Interviewer: What is the target?

Designer: It is the UPF0102 protein SAMN04487852_10383 from an unclassified Prevotella, or possibly one domain of it.

Interviewer: The target sequence is MAEHNDLGKWGEDLAADYLQRKGYVILERDWRSGHRDLDIIALDGDTIVFVEVKTRSNKLFTDPVDAVGYQKIRNLQQAANHYVKYRRINRDIRFDIVCVTGTSDSEADIEHIEGAF

The starting minibinder, 90 residues long, is SEEERQARAARRARRRLAEENEKSVADLRENVEELKEDYEEDEDTPRNRRYIRALDELLKIIDENRGTISFLDVISEFIRLMKAAEKEEQ

A model of the two together, with the target as the first chain:
Amino acid sequence: MAEHNDLGKWGEDLAADYLQRKGYVILERDWRSGHRDLDIIALDGDTIVFVEVKTRSNKLFTDPVDAVGYQKIRNLQQAANHYVKYRRINRDIRFDIVCVTGTSDSEADIEHIEGAF
Amino acid sequence: SEEERQARAARRARRRLAEENEKSVADLRENVEELKEDYEEDEDTPRNRRYIRALDELLKIIDENRGTISFLDVISEFIRLMKAAEKEEQ
């Protein structure tokens, strides 16, 4: 539990830094509204990007997109719709995945999948 | 009176919402500053210098409109200024 939270936070910090270095501006982190959670919300050009961060210690699993199940995708889309209404956004949106592989004790490998769903 | 109590409650609620917006804008301002710093630490190119100037202008707009600028306004200005910096790249 605690180790999972620490790894997740570490991965999210790395993902945010990675996105900033690509020229995204971070709009929100850990946005919560009721049961709705969005990891990172950023602006890439004029597109609002909802970024799901997946952190893992190794690459034993399949493609990062395959690691995000159908129900999670639907939940993310619903959360994004609520965020858009909350901030009154009238711009294109996109859903990305950033997969961070490694631990705080090791070099991280970052894979960024734009428009993952 | 009951009307006076309700009016005071409404004023307090509006004040809290304004404070929440101000915090949201301040947090976004901090992220804009971090983005600018990333460009400043990056390669010194005409493109990056244009982006740095655009982000500086955005920071000035936020600061000069403290208390009245909304979160959405900052996003709109960011997009406008960065698009202008891209066009000058030609």

Where is the site?

Designer: It spans the target's strand residues V25, I26, L27 and L43, bordered by Q20 and R87 in helices and D46, I89 and R91 in loops. The binder faces it with helices 1 and 3. Every structure and binding outcome here comes from computation, not measurement.

Interviewer: What happens when the binder takes R8P, D38Y and L72A together?

Designer: Predicted affinity rises, making this variant the current lead. In helix 1, D38 hydrogen-bonds to the target's Q20 but sits near its like-charged D17. Tyrosine removes that repulsion, hydrogen-bonds to D17 and rests against Q20 and R21. Position 8 has no steady contact either way, and position 72 only grazes the target, while binder I75 gains contact with target I89. The tyrosine is a plausible contributor, but the credit cannot be divided.

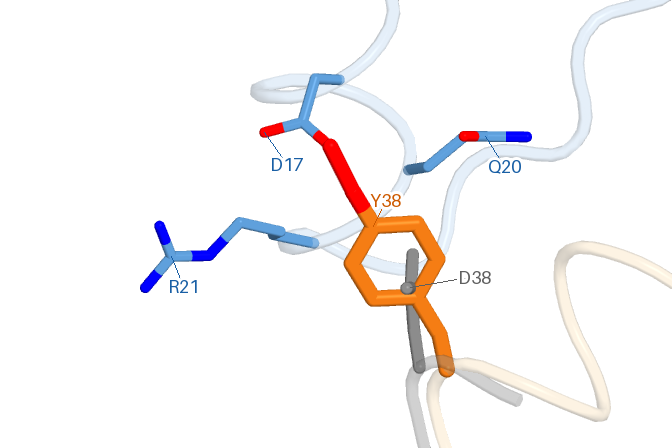
D38Y beside target D17, Q20 and R21, with the old side chain gray, the new one orange and target residues blue. Throughout, dashed lines are the polar contacts of just the one model drawn; a bond that most other predictions lack is treated as absent in the text.

Interviewer: What about K60R, in helix 2?

Designer: It is predicted to be tolerated, with no real change, so the current lead stays. Both side chains are positive, and neither steadily touches the target.

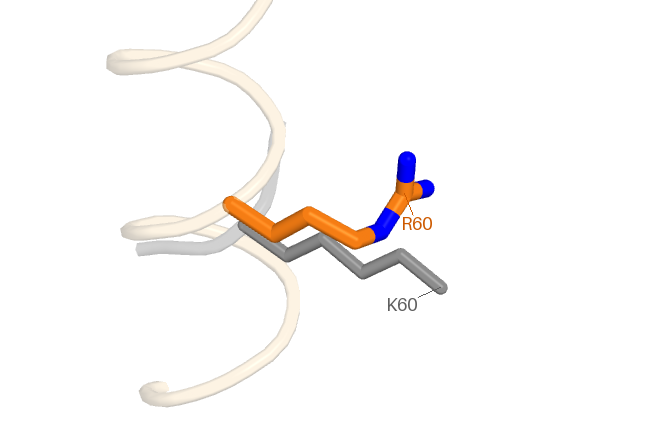
K60R, with no target residue close enough to draw.

Interviewer: And F78Y, in helix 3?

Designer: That substitution is computed to be favorable and joins the current lead. Both rings lie against the target's hydrophobic V25 and L43. Tyrosine adds a hydroxyl, but no new hydrogen bond to the target appears, so the contacts leave the gain unexplained.

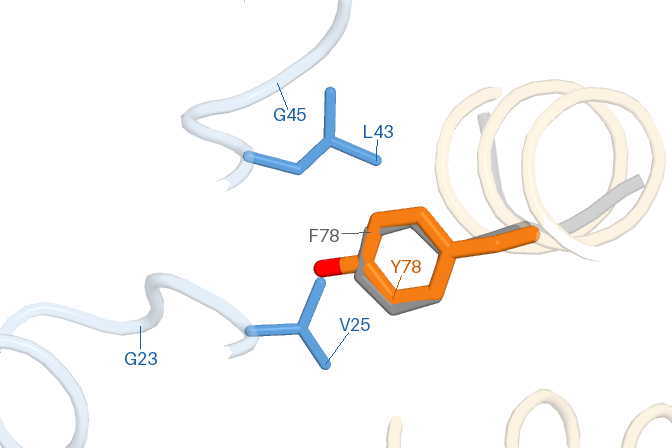
F78Y with target G23, V25, L43 and G45.

Interviewer: How does L35H fare?

Designer: Predicted affinity falls sharply, and leucine stays. In helix 1, L35 nestles against the target's G23 and V25, whereas histidine merely brushes V25. Binder E34 also loses its hydrogen bond to target Q20, and binder K83 its packing against target D46. A polar, flat ring probably fits this nonpolar spot poorly.

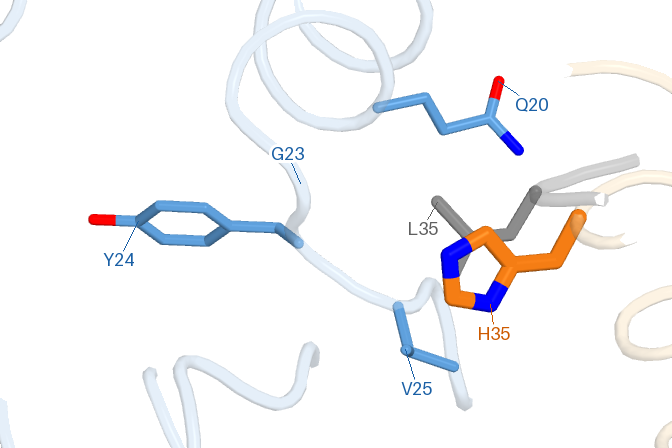
L35H with target Q20, G23, Y24 and V25.

Interviewer: Suppose N31E, F71L and Y78F come together?

Designer: They are predicted to destabilize the complex severely, leaving no reliable placement, and are dropped. In the current lead, N31 hydrogen-bonds to the backbone of target I26, and F71 lies against target L27 and R87. Glutamate cannot donate a hydrogen bond, and leucine offers less surface. F78 was compatible with the interface earlier, so suspicion falls mainly on the other two.

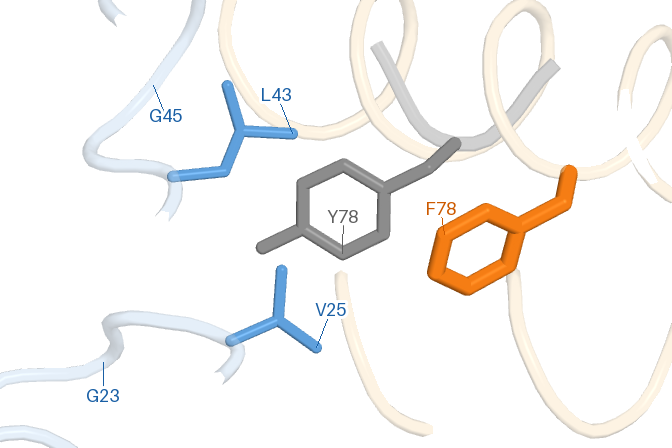
Y78F, overlaid on the earlier design's pose, with target G23, V25, L43 and G45.

Interviewer: What of E20I, F71W and I79R?

Designer: This variant is predicted to be very damaging, with no dependable pose, so nothing is kept. Binder E20 has no steady contact to lose. Tryptophan may crowd the space F71 occupies, and arginine would put a positive charge where I79 meets the target's L43, D46 and R91. Their separate effects are unknown.

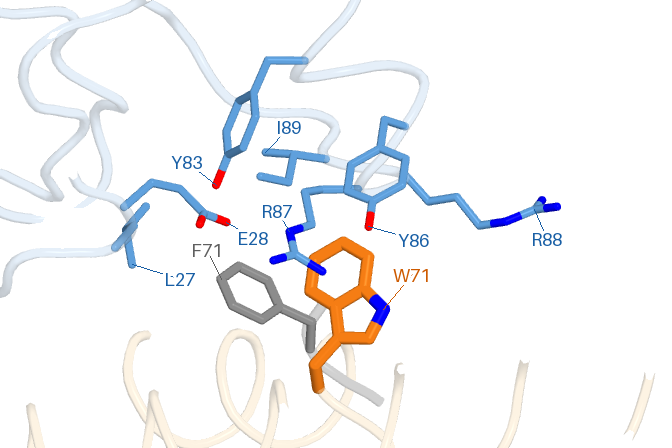
F71W, overlaid on the earlier design's pose, with target L27, Y83, R87, I89 and neighbors.

Interviewer: What does A72L do alone?

Designer: Restoring leucine is computed to be unfavorable, so alanine remains. A72 just skims the target's R87 and R88. Leucine presses against R88, but binder I75 loses its contact with target I89. A small residue here may let helix 3 settle better.

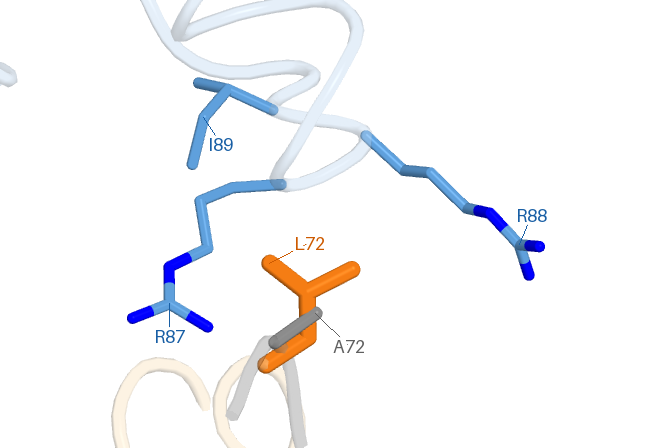
A72L with target R87, R88 and I89.

Interviewer: And E20L, in the binder's first helix?

Designer: Predicted affinity falls, and glutamate is retained. Neither side chain makes a steady contact with the target, so the interface offers no explanation.

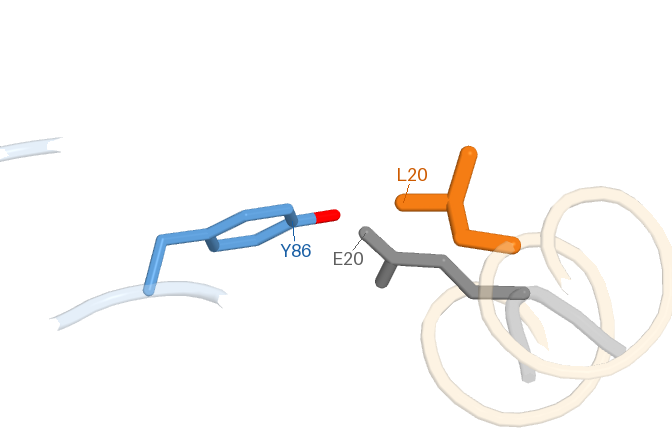
E20L with target Y86.

Interviewer: What about reversing a charge with E34K?

Designer: It is predicted to be neutral, leaving the current lead unchanged. Glutamate hydrogen-bonds to the target's Q20, while lysine simply leans against it. That bond seems dispensable.

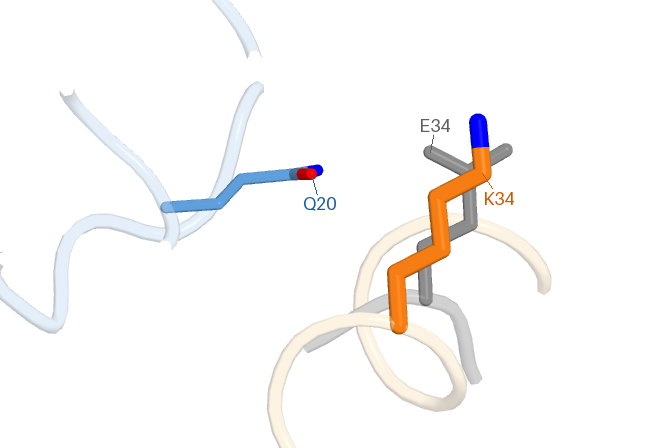
E34K with target Q20.

Interviewer: How do L28F, A72Q and I79R perform?

Designer: Together they are computed to be highly unfavorable and are discarded. The model cannot place the binder with confidence. Each adds bulk: at L28, which touches the target's L27, at the small A72, and at I79, where arginine might also repel target R91. Crowding is plausible, but no single cause is isolated.

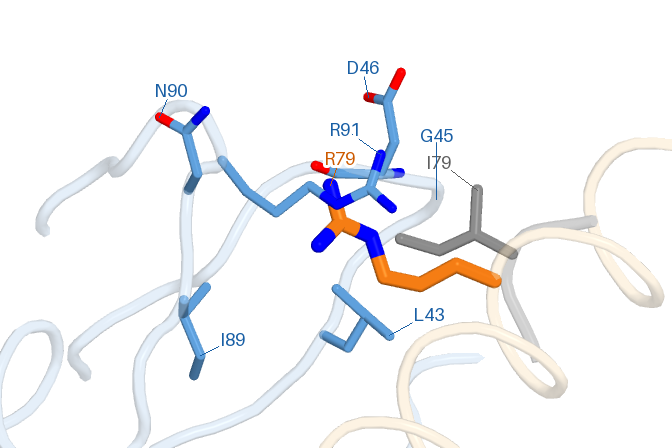
I79R, overlaid on the earlier design's pose, with target L43, D46, R91 and neighbors.

Interviewer: Take E20L, E34R and I75S.

Designer: Predicted affinity falls steeply, no trustworthy pose emerges, and the current lead holds. E20L is already unfavorable alone, and E34R resembles the tolerated lysine near target Q20. Serine would remove the hydrophobic bulk that I75 sets against target L27 and I89, which may deepen the loss.

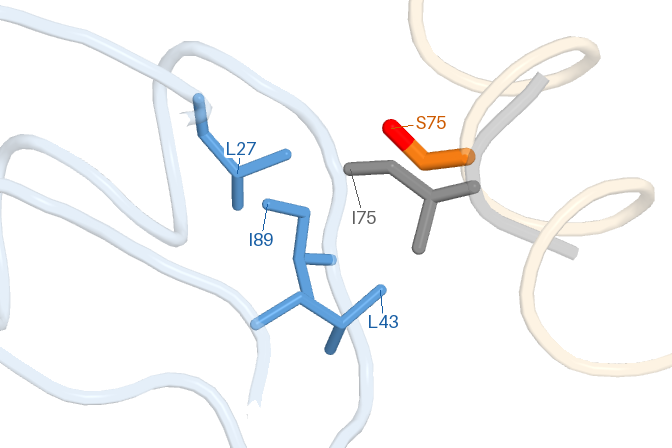
I75S, overlaid on the earlier design's pose, with target L27, L43 and I89.

Interviewer: And L28F with A72D and I75L?

Designer: The trio is predicted to be severely damaging and is set aside, with the binder's position uncertain. Phenylalanine and leucine stay hydrophobic but change the shapes offered to the target's L27. Aspartate might seem suited to target R87 and R88, yet any attraction fails to rescue this combination. Blame cannot be assigned.

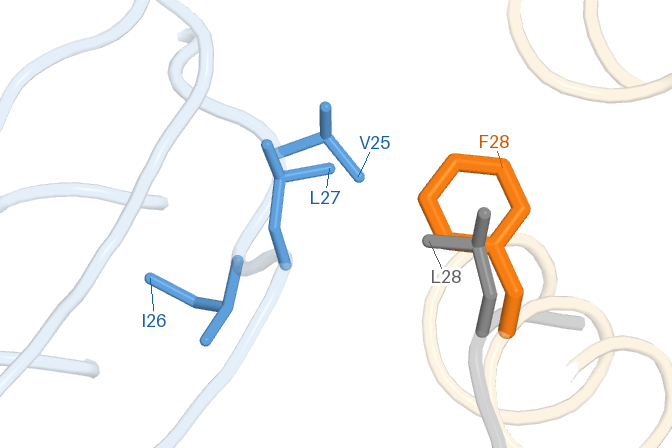
L28F, overlaid on the earlier design's pose, with target V25, I26 and L27.

Interviewer: What comes of N31I, V32T and F71I?

Designer: They are predicted to destabilize the complex greatly, so none carries forward. Although no convincing pose results, the chemistry suggests reasons. Isoleucine's side chain cannot make N31's hydrogen bond to target I26, and F71I removes the ring beside target L27 and R87. V32, which threonine makes more polar, only grazes target V25.

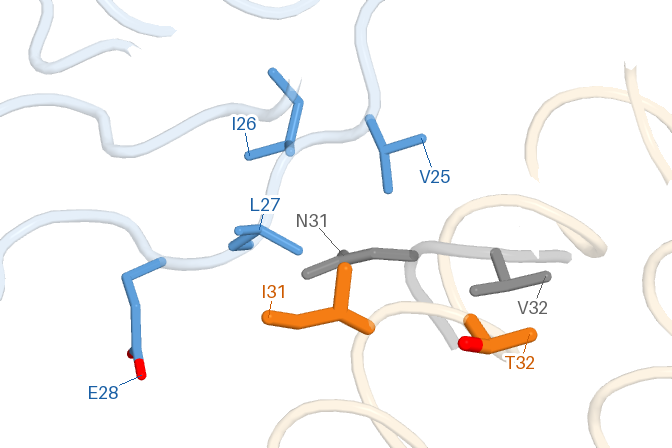
N31I and V32T with target V25, I26, L27 and E28.

Interviewer: What about N31L by itself?

Designer: Predicted affinity falls drastically, and asparagine stays. This substitution alone is enough to lose a credible pose. Leucine is similar in size but has no amide to pair with the backbone of target I26. That bond probably anchors helix 1, consistent with the glutamate and isoleucine variants.

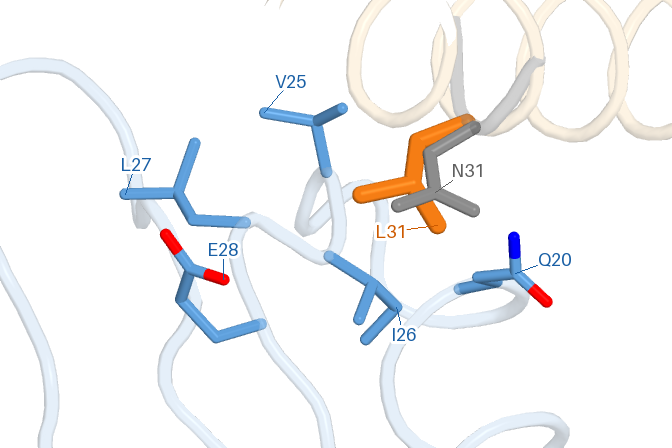
N31L, overlaid on the earlier design's pose, with target V25, I26, L27 and neighbors.

Interviewer: And S24E, N31L and L35F together?

Designer: The set is computed to be strongly unfavorable, again without a settled pose, and is not adopted. S24E replaces a hydrogen-bonding partner of the target's R87, and L35F enlarges the residue against target G23 and V25. Since N31L alone could account for the loss, this says little about either.

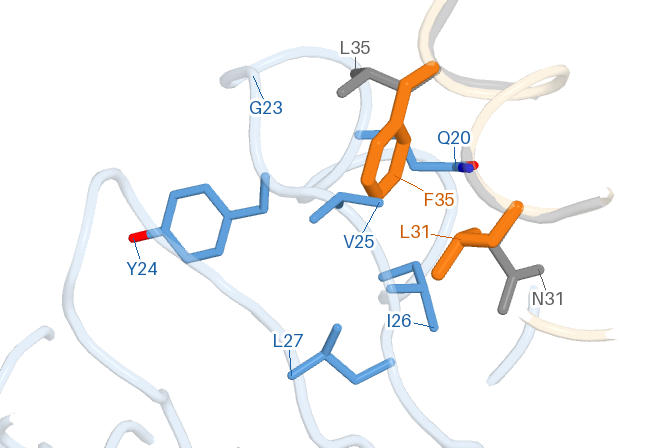
L35F and N31L, overlaid on the earlier design's pose, with target G23, V25, I26 and neighbors.

Interviewer: How does I75V fare?

Designer: It is predicted to be advantageous and enters the current lead. Isoleucine sits against the target's L27 and I89, while the shorter valine only lightly touches those and L43. Meanwhile, binder F71 gains contact with I89. Trimming the side chain while keeping it hydrophobic may let the neighboring ring fit better.

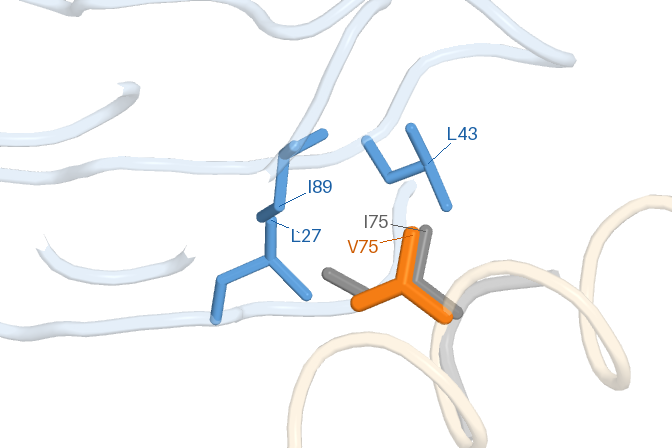
I75V with target L27, L43 and I89.

Interviewer: Which design is best overall?

Designer: The one carrying R8P, D38Y, L72A, I75V and F78Y. Its predicted affinity is far above the start's, and its interface is confidently modelled.

Its sequence is SEEERQAPAARRARRRLAEENEKSVADLRENVEELKEYYEEDEDTPRNRRYIRALDELLKIIDENRGTISFADVVSEYIRLMKAAEKEEQ

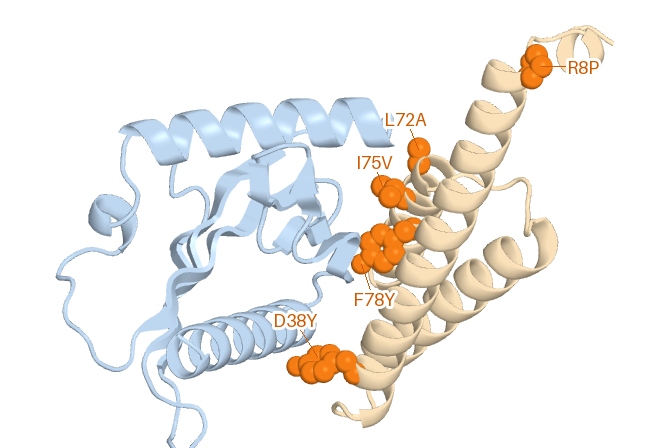
The final complex, with the target pale blue, the binder pale orange and side chains differing from the start as orange spheres.

Interviewer: So what does this target want from a binder?

Designer: The predictions favor hydrophobic cover for its strands, plus a backbone hydrogen bond. On binder helix 1, the best-supported choices are N31, bonding to target I26, and L35, against G23, Y24 and V25. L28 covers L27, and Y38 lies along Q20 and R21.

On helix 3, they favor Y78 over V25 and L43, with small residues at 72 and 75, alanine and valine. F71 meets L27, R87 and I89, and I79 meets L43, though neither is changed alone. Around the edges, binder S24 and S76 hydrogen-bond to target R87 and R91, and K83 forms a salt bridge with D46. Their importance is less certain.

The predictions argue against replacing N31, histidine at 35, and leucine at 20 or 72. More tentatively, they discourage extra bulk at 28, arginine at 79, serine at 75 and any change to F71.